The starting design is a 69-residue minibinder against a plasmid stabilization system protein from Bacteroidota.

Target sequence: MDRKVKISKTAEKKVSELLDYLQENWSLKVKLDFVKKLDKSIDLIKNDPNIFPESDKKLGLYKCVISKQTTMYYRFNSKTIFIVTIFDNRQNPSKLKREV

Starting design: FFDEENYSPAERKVMRKIRRMLRREGIDVDKMGSQFALLILADLKRLKRKGLSAEEAKIIKKIVRKKLN

Folding the sequences together gives this model.
């Protein structure tokens, strides 16, 4: 039974900002490659949400490294995967605590 | 994803417009599969700047969010 995927408003905003950054500062190809990595990461979590480690930041919060610079944080239950945020690893860690 | 039989005439119109807009940019949406929904959801602001109307954006946002679930 496949879990549904819900993307928070915070995560949507973060991905939108990242895609704008990648297209403007790198290339369309880099932008599309990130979308592919994000899609693959979501597929893995749907199949087995325990495949990635629990974050040490909050109980029940899991982290999936999408690229060297980008990490997805998510929660799940038996029915749903909740994508909480997409975090740029170069940002201040205290900013992440406010987003999760 | 691209099965037009499951969409209303208005939805099909928006889907065709989005395909044309992305193809002009060199994006082959037919090869993207499930990635298409993620791309559109995250890129919607840019597409509105490129000529997608607010009403059209509302339609496609509903479609891609249902596809992600």

The binder's second helix lies against a helical face of the target. Its Leu38 and Leu39 cover a hydrophobic patch formed by target Leu32, Val35, Leu38 and Ile42. Nearby, binder Asp43 makes a salt bridge with target Lys31, and Arg65, in the binder's third helix, makes another with target Glu12.

All structures and binding effects here are model predictions, and experiments might show something different. Each variant is made from the current lead, the best design up to that point, and every substitution is in the binder.

Would Gln35 to Leu be expected to disrupt binding to the target?

Result: Yes, predicted binding is weaker. Gln35, in the second helix, rests against target Lys36 and Asp39, and with leucine the binder has no reliable placement. A purely hydrophobic side chain probably suits these charged neighbours poorly. The starting design remains the current lead.

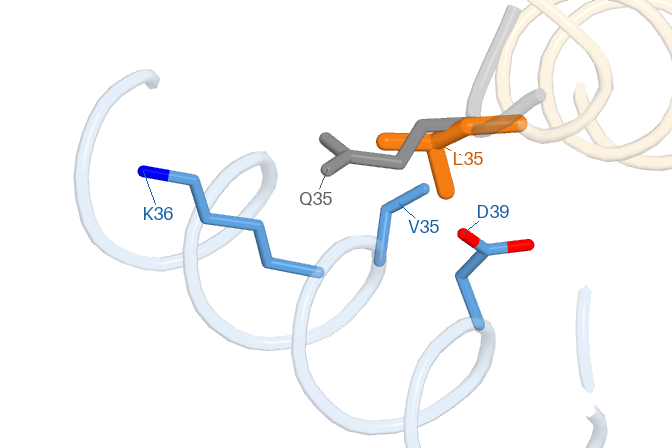
Gln35 to Leu, with the old side chain in gray, the new one in orange, and target Val35, Lys36 and Asp39 in blue. Throughout, dashed lines are the polar contacts of just the one model drawn; the text goes by what most predictions agree on, which may be fewer bonds.

After Phe36 to Val, is the binder predicted to bind more or less avidly?

Result: More avidly, it seems, and this variant becomes the current lead. Neither residue keeps a steady contact with the target. A salt bridge appears elsewhere, between binder Lys61 and target Glu12, so the benefit may be indirect.

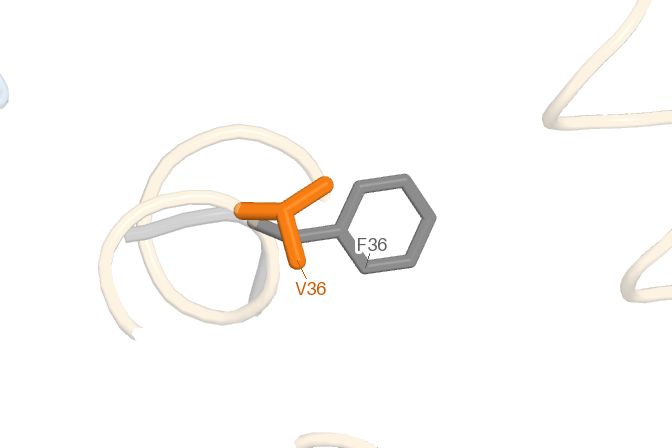
Phe36 to Val, with no target residue near enough to be drawn.

Is the variant with Leu39 to Gly and Leu68 to Arg predicted to bind more strongly?

Result: No, it appears to bind far more weakly. Leu39 lies against target Leu32 and Val35, while the backbone of binder Leu68 hydrogen-bonds to target Lys46. The variant cannot be placed with confidence. Glycine removes a hydrophobic side chain and tends to loosen helices, and arginine brings positive charge near a lysine, so either could be responsible.

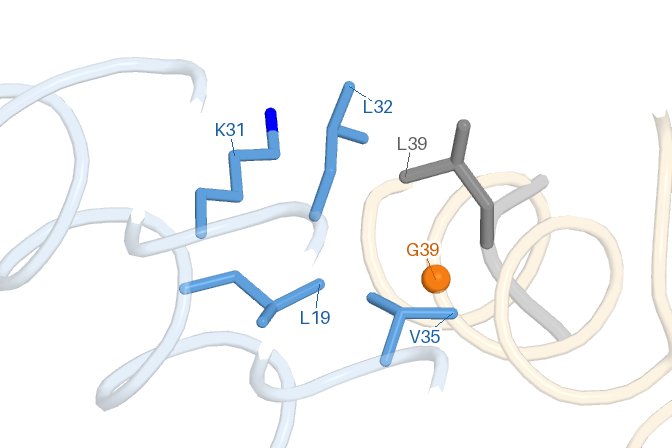
Leu39 to Gly, overlaid on the earlier pose, with target Leu19, Lys31, Leu32 and Val35.

Does combining Gln35 to Val with Leu38 to Phe sacrifice predicted binding strength?

Result: Yes, a great deal of it. Position 35 leaves target Lys36 and Asp39 for Val5 and Ile42, and position 38 leaves the hydrophobic patch for target Ile7 and Glu12. The whole binder shifts, gaining some contacts but losing others, including that of its Leu39 with target Leu32. The rigid ring may fit the patch poorly, though the valine could also be at fault.

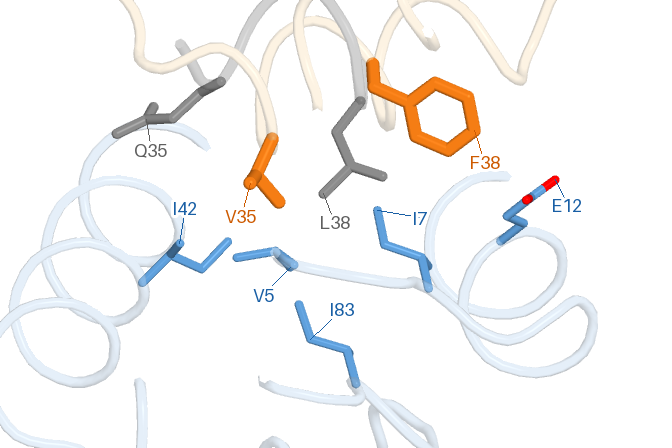
Gln35 to Val and Leu38 to Phe, with the old binder overlaid on the new pose, near target Val5, Ile7, Glu12 and Ile42.

Would Glu25 to Met together with Leu38 to Met disrupt modelled binding?

Result: No, the pair enhances predicted binding, and both substitutions join the current lead. Met38 covers the same target Val35, Leu38, Asp39 and Ile42 as the leucine, while position 25, in the first helix, only grazes the target before and after. Binder Asp43 and Leu68 gain contacts with target Leu19 and Val5 respectively, and binder Arg46 pairs with target Asp20, although binder Ser34 and Ala42 lose contacts. Flexible methionine may let the helix settle better, but neither substitution can be credited alone.

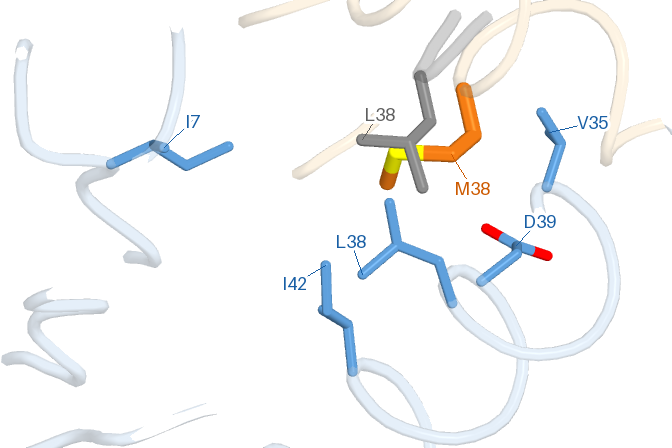
Leu38 to Met among target Ile7, Val35, Leu38, Asp39 and Ile42.

After Leu68 to Asp, is the binder expected to hold the target more or less avidly?

Result: Far less avidly, it seems. Leu68, at the end of the third helix, touches target Val5 and hydrogen-bonds through its backbone to target Lys46. With aspartate, no dependable binding arrangement emerges. A charge beside the valine likely costs more than any attraction to the lysine returns.

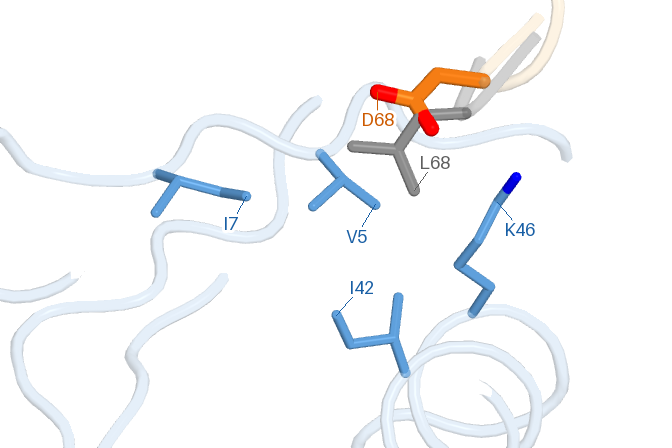
Leu68 to Asp, overlaid on the earlier pose, with target Val5, Ile7, Ile42 and Lys46.

Is the Lys45 to Tyr variant predicted to bind the target more strongly?

Result: No, it appears to bind much more weakly. Lys45, in the second helix, only brushes target Ser16, yet tyrosine leaves the binder's position uncertain. So light a contact does not explain the loss.

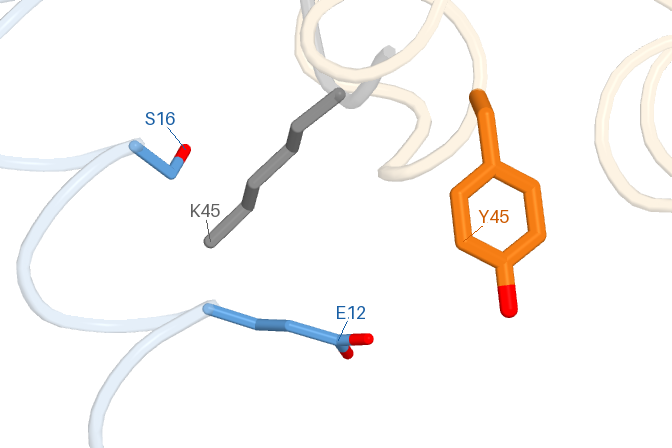
Lys45 to Tyr, overlaid on the earlier pose, with target Glu12 and Ser16.

Does Asp43 to Ile sacrifice computed binding strength?

Result: Yes, predicted strength falls sharply. Asp43 touches target Leu19 and pairs with target Lys31, despite sitting near the like charge of target Asp20. The isoleucine variant finds no convincing fit, which suggests that the salt bridge matters more than relief from that repulsion.

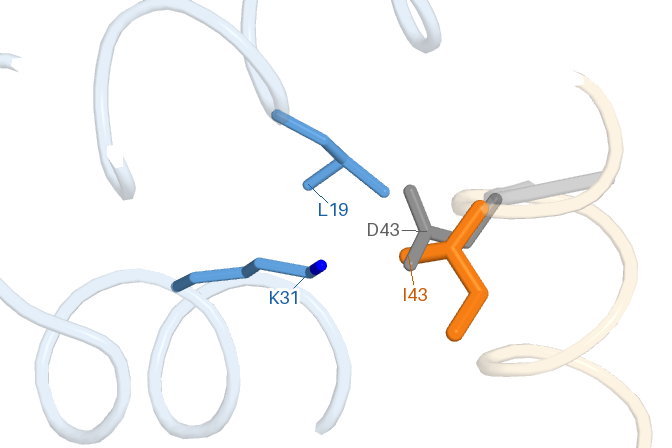
Asp43 to Ile, overlaid on the earlier pose, with target Leu19 and Lys31.

Would Leu41 to Phe be expected to disrupt binding?

Result: Yes, predicted binding is severely disrupted. In the current lead, Leu41 of the second helix makes only glancing contact with target Ile7, and the variant has no reliable placement. The larger ring may crowd the interface or the binder's own helices, but the contacts do not settle the cause.

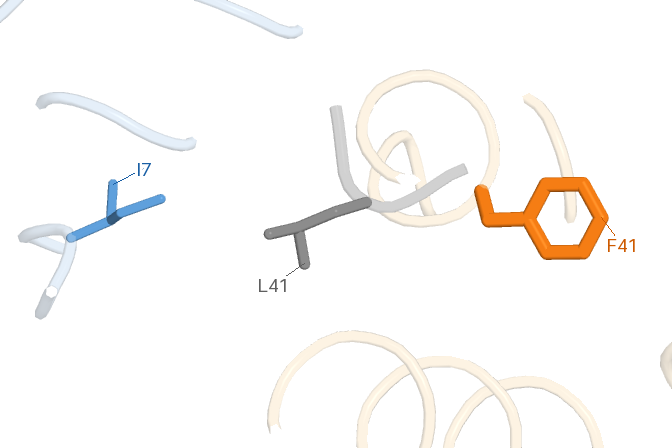
Leu41 to Phe, overlaid on the earlier pose, with target Ile7.

After Gln35 to His, does the modelled binder bind more or less avidly?

Result: More avidly, it seems, and His35 is carried into the current lead. It keeps the contacts with target Lys36 and Asp39, reaches target Lys40 and adds a hydrogen bond to Asp39. Binder Met32 also gains contact with target Lys36. A polar ring that both packs and hydrogen-bonds plausibly suits this charged spot, consistent with leucine's poorer showing here.

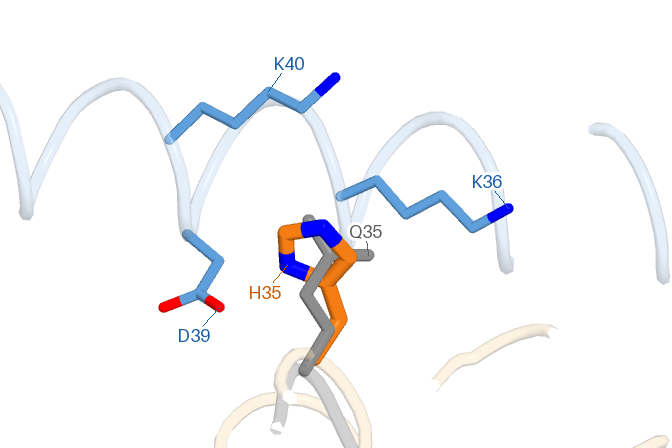
Gln35 to His beside target Lys36, Asp39 and Lys40.

Is the variant with Met32 to Val and Asn69 to Tyr predicted to bind more strongly?

Result: No, it appears to bind far more weakly. In the loop before the second helix, Val32 keeps methionine's contact with target Leu32 but not with Lys36. The terminal Asn69 lies against target Lys4 and hydrogen-bonds to the backbone of target Val5, whereas tyrosine only skims Val5 and Lys46. Binder Leu68 also slips off Val5. Either site could account for the drop.

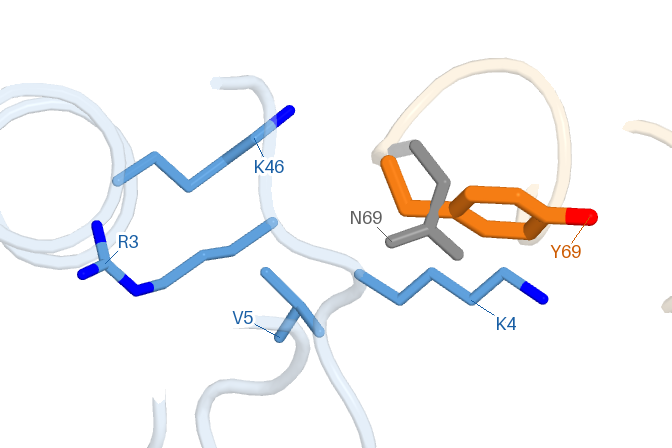
Asn69 to Tyr near target Arg3, Lys4, Val5 and Lys46.

Does Asp43 to Ala sacrifice predicted binding strength?

Result: Yes, heavily. Alanine cannot pair with target Lys31 and offers less surface to target Leu19, and the binder's placement becomes doubtful. Since both a small and a large nonpolar residue fare badly here, the missing carboxylate is the likely cause.

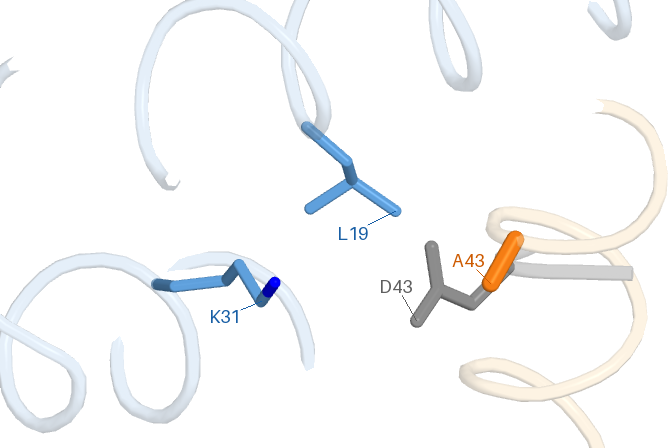
Asp43 to Ala beside target Leu19 and Lys31.

Would Asn69 to Glu disrupt modelled binding?

Result: Yes, predicted binding weakens. Glu69 still touches target Lys4, and its backbone hydrogen-bonds to target Lys46, but the bond to the backbone of target Val5 disappears, as does binder Leu68's contact with that valine. Asparagine's short amide, able to donate as well as accept hydrogen bonds, may suit this target strand better.

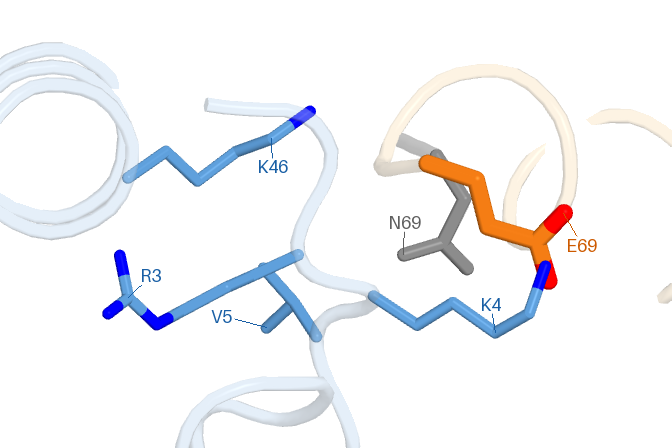
Asn69 to Glu near target Arg3, Lys4, Val5 and Lys46.

After Met32 to Trp and Asn69 to Tyr, is the binder predicted to bind more or less avidly?

Result: Much less avidly, it seems. Trp32 keeps the contacts with target Leu32 and Lys36 and adds Val35, while Tyr69 rests on target Val5 and Ile7. However, the hydrogen bond to Val5 and binder Leu68's contact there are lost again. New aromatic packing may not make up for these, though tryptophan's own effect is not isolated.

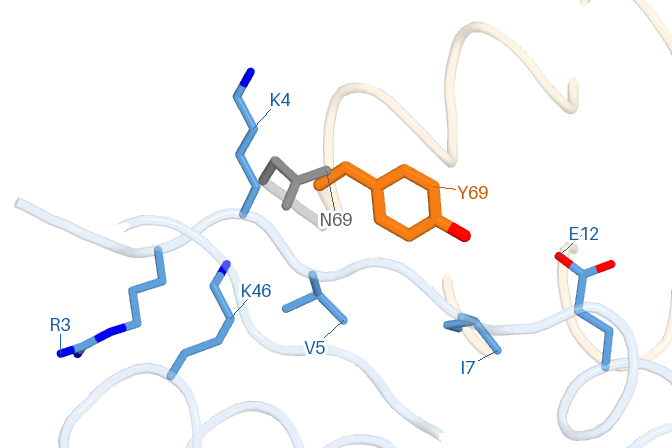
Asn69 to Tyr with target Arg3, Lys4, Val5, Ile7, Glu12 and Lys46.

Is the Gly26 to Tyr variant predicted to bind the target more strongly?

Result: No, it appears comparable, and the current lead stays as it is. This loop position only grazes target Leu28 with either residue, so the added ring probably finds little to grip.

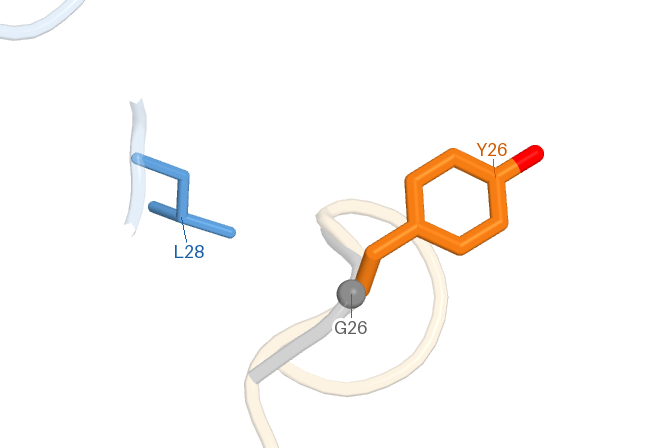
Gly26 to Tyr near target Leu28.

Does pairing Met32 to Gly with Leu68 to Phe sacrifice computed binding strength?

Result: Yes, the predicted loss is large. Met32 lies against target Leu32 and Lys36, and binder Leu68 against target Val5, but the variant has no trustworthy fit. Glycine removes the side chain at one site and phenylalanine may be too bulky at the other. Their effects cannot be separated.

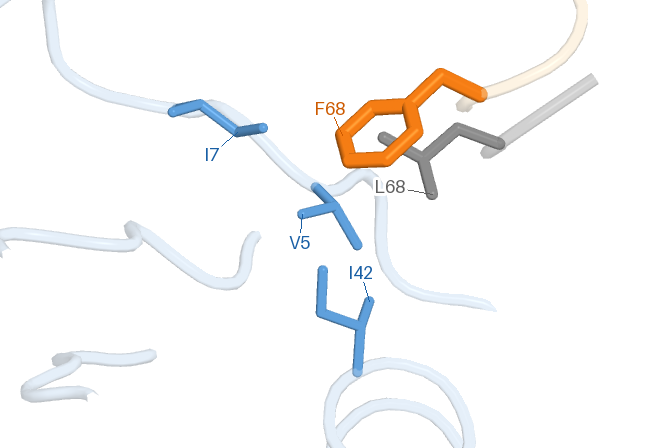
Leu68 to Phe beside target Val5, Ile7 and Ile42.

Would Ser34 to Met be expected to disrupt binding?

Result: Yes, predicted binding suffers greatly. In the current lead Ser34 scarcely meets target Asp39, and with methionine the binder cannot be reliably positioned. The contacts offer little explanation, though a small polar residue may help stabilize the start of the second helix.

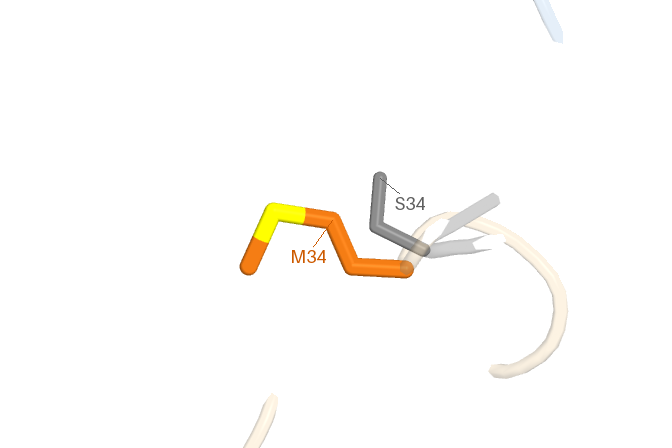
Ser34 to Met, overlaid on the earlier pose, with no target residue near enough to be drawn.

After Met32 to Leu and Asp43 to Ala, does the modelled binder bind more or less avidly?

Result: Far less avidly, it seems. The variant replaces the methionine resting on target Leu32 and Lys36, removes the partner of target Lys31, and has no clear placement. Asp43 to Ala is very damaging by itself, so this says little about leucine at position 32.

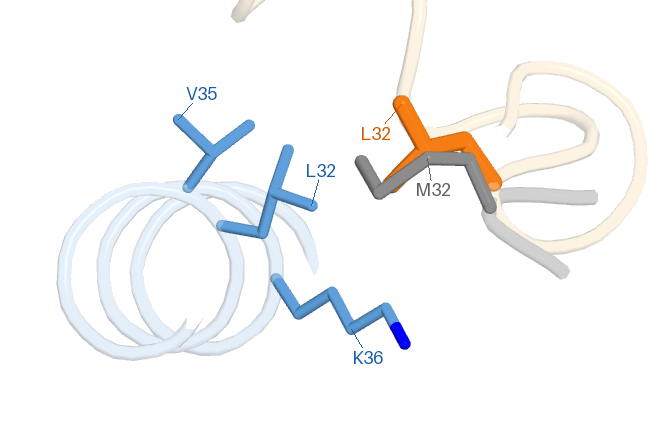
Met32 to Leu beside target Leu32, Val35 and Lys36.

Which design comes out best overall?

It is the one carrying Glu25 to Met, Gln35 to His, Phe36 to Val and Leu38 to Met. It is predicted to bind far better than the starting design, and its interface is modelled with confidence.

Final design: FFDEENYSPAERKVMRKIRRMLRRMGIDVDKMGSHVAMLILADLKRLKRKGLSAEEAKIIKKIVRKKLN

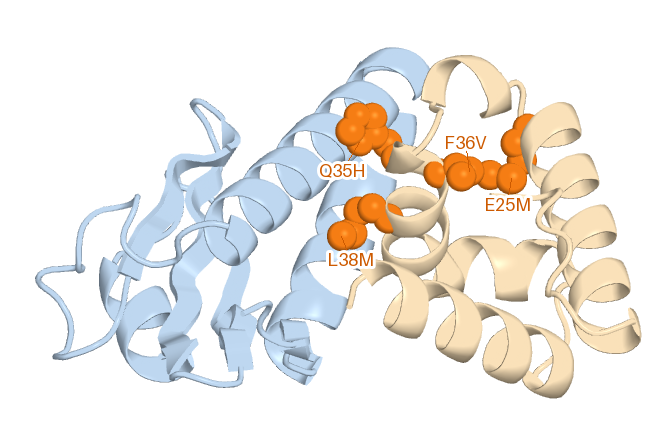
The final complex, with the target in pale blue, the binder in pale orange and the side chains that differ from the start as orange spheres.

What does this target want from a binder?

The predictions favor a hydrophobic centre with matched polar groups around it. Binder Met38 and Leu39 cover the patch of target Leu32, Val35, Leu38 and Ile42, supported by Ile27 and Met32 in the binder's loop. Position 35 does best with histidine, a polar partner for target Asp39, and position 43 with aspartate facing target Lys31. Binder arginines meet the target's acidic residues: Arg46 pairs with Asp20 and Glu24, Arg49 with Asp20, and Arg65 with Glu12. At the binder's tail, the predictions favor Leu68 against target Val5 and Asn69 bonded to that valine's backbone. Away from the interface, valine is preferred to phenylalanine at 36.

The predictions argue against nonpolar replacements at binder positions 35 and 43, acidic residues at 68 and 69, aromatic rings at 41 and 45, and methionine at 34. Glycine at 39, aromatics at 38, 68 or 69, and replacements for Met32 also call for caution, although that evidence comes only from paired substitutions.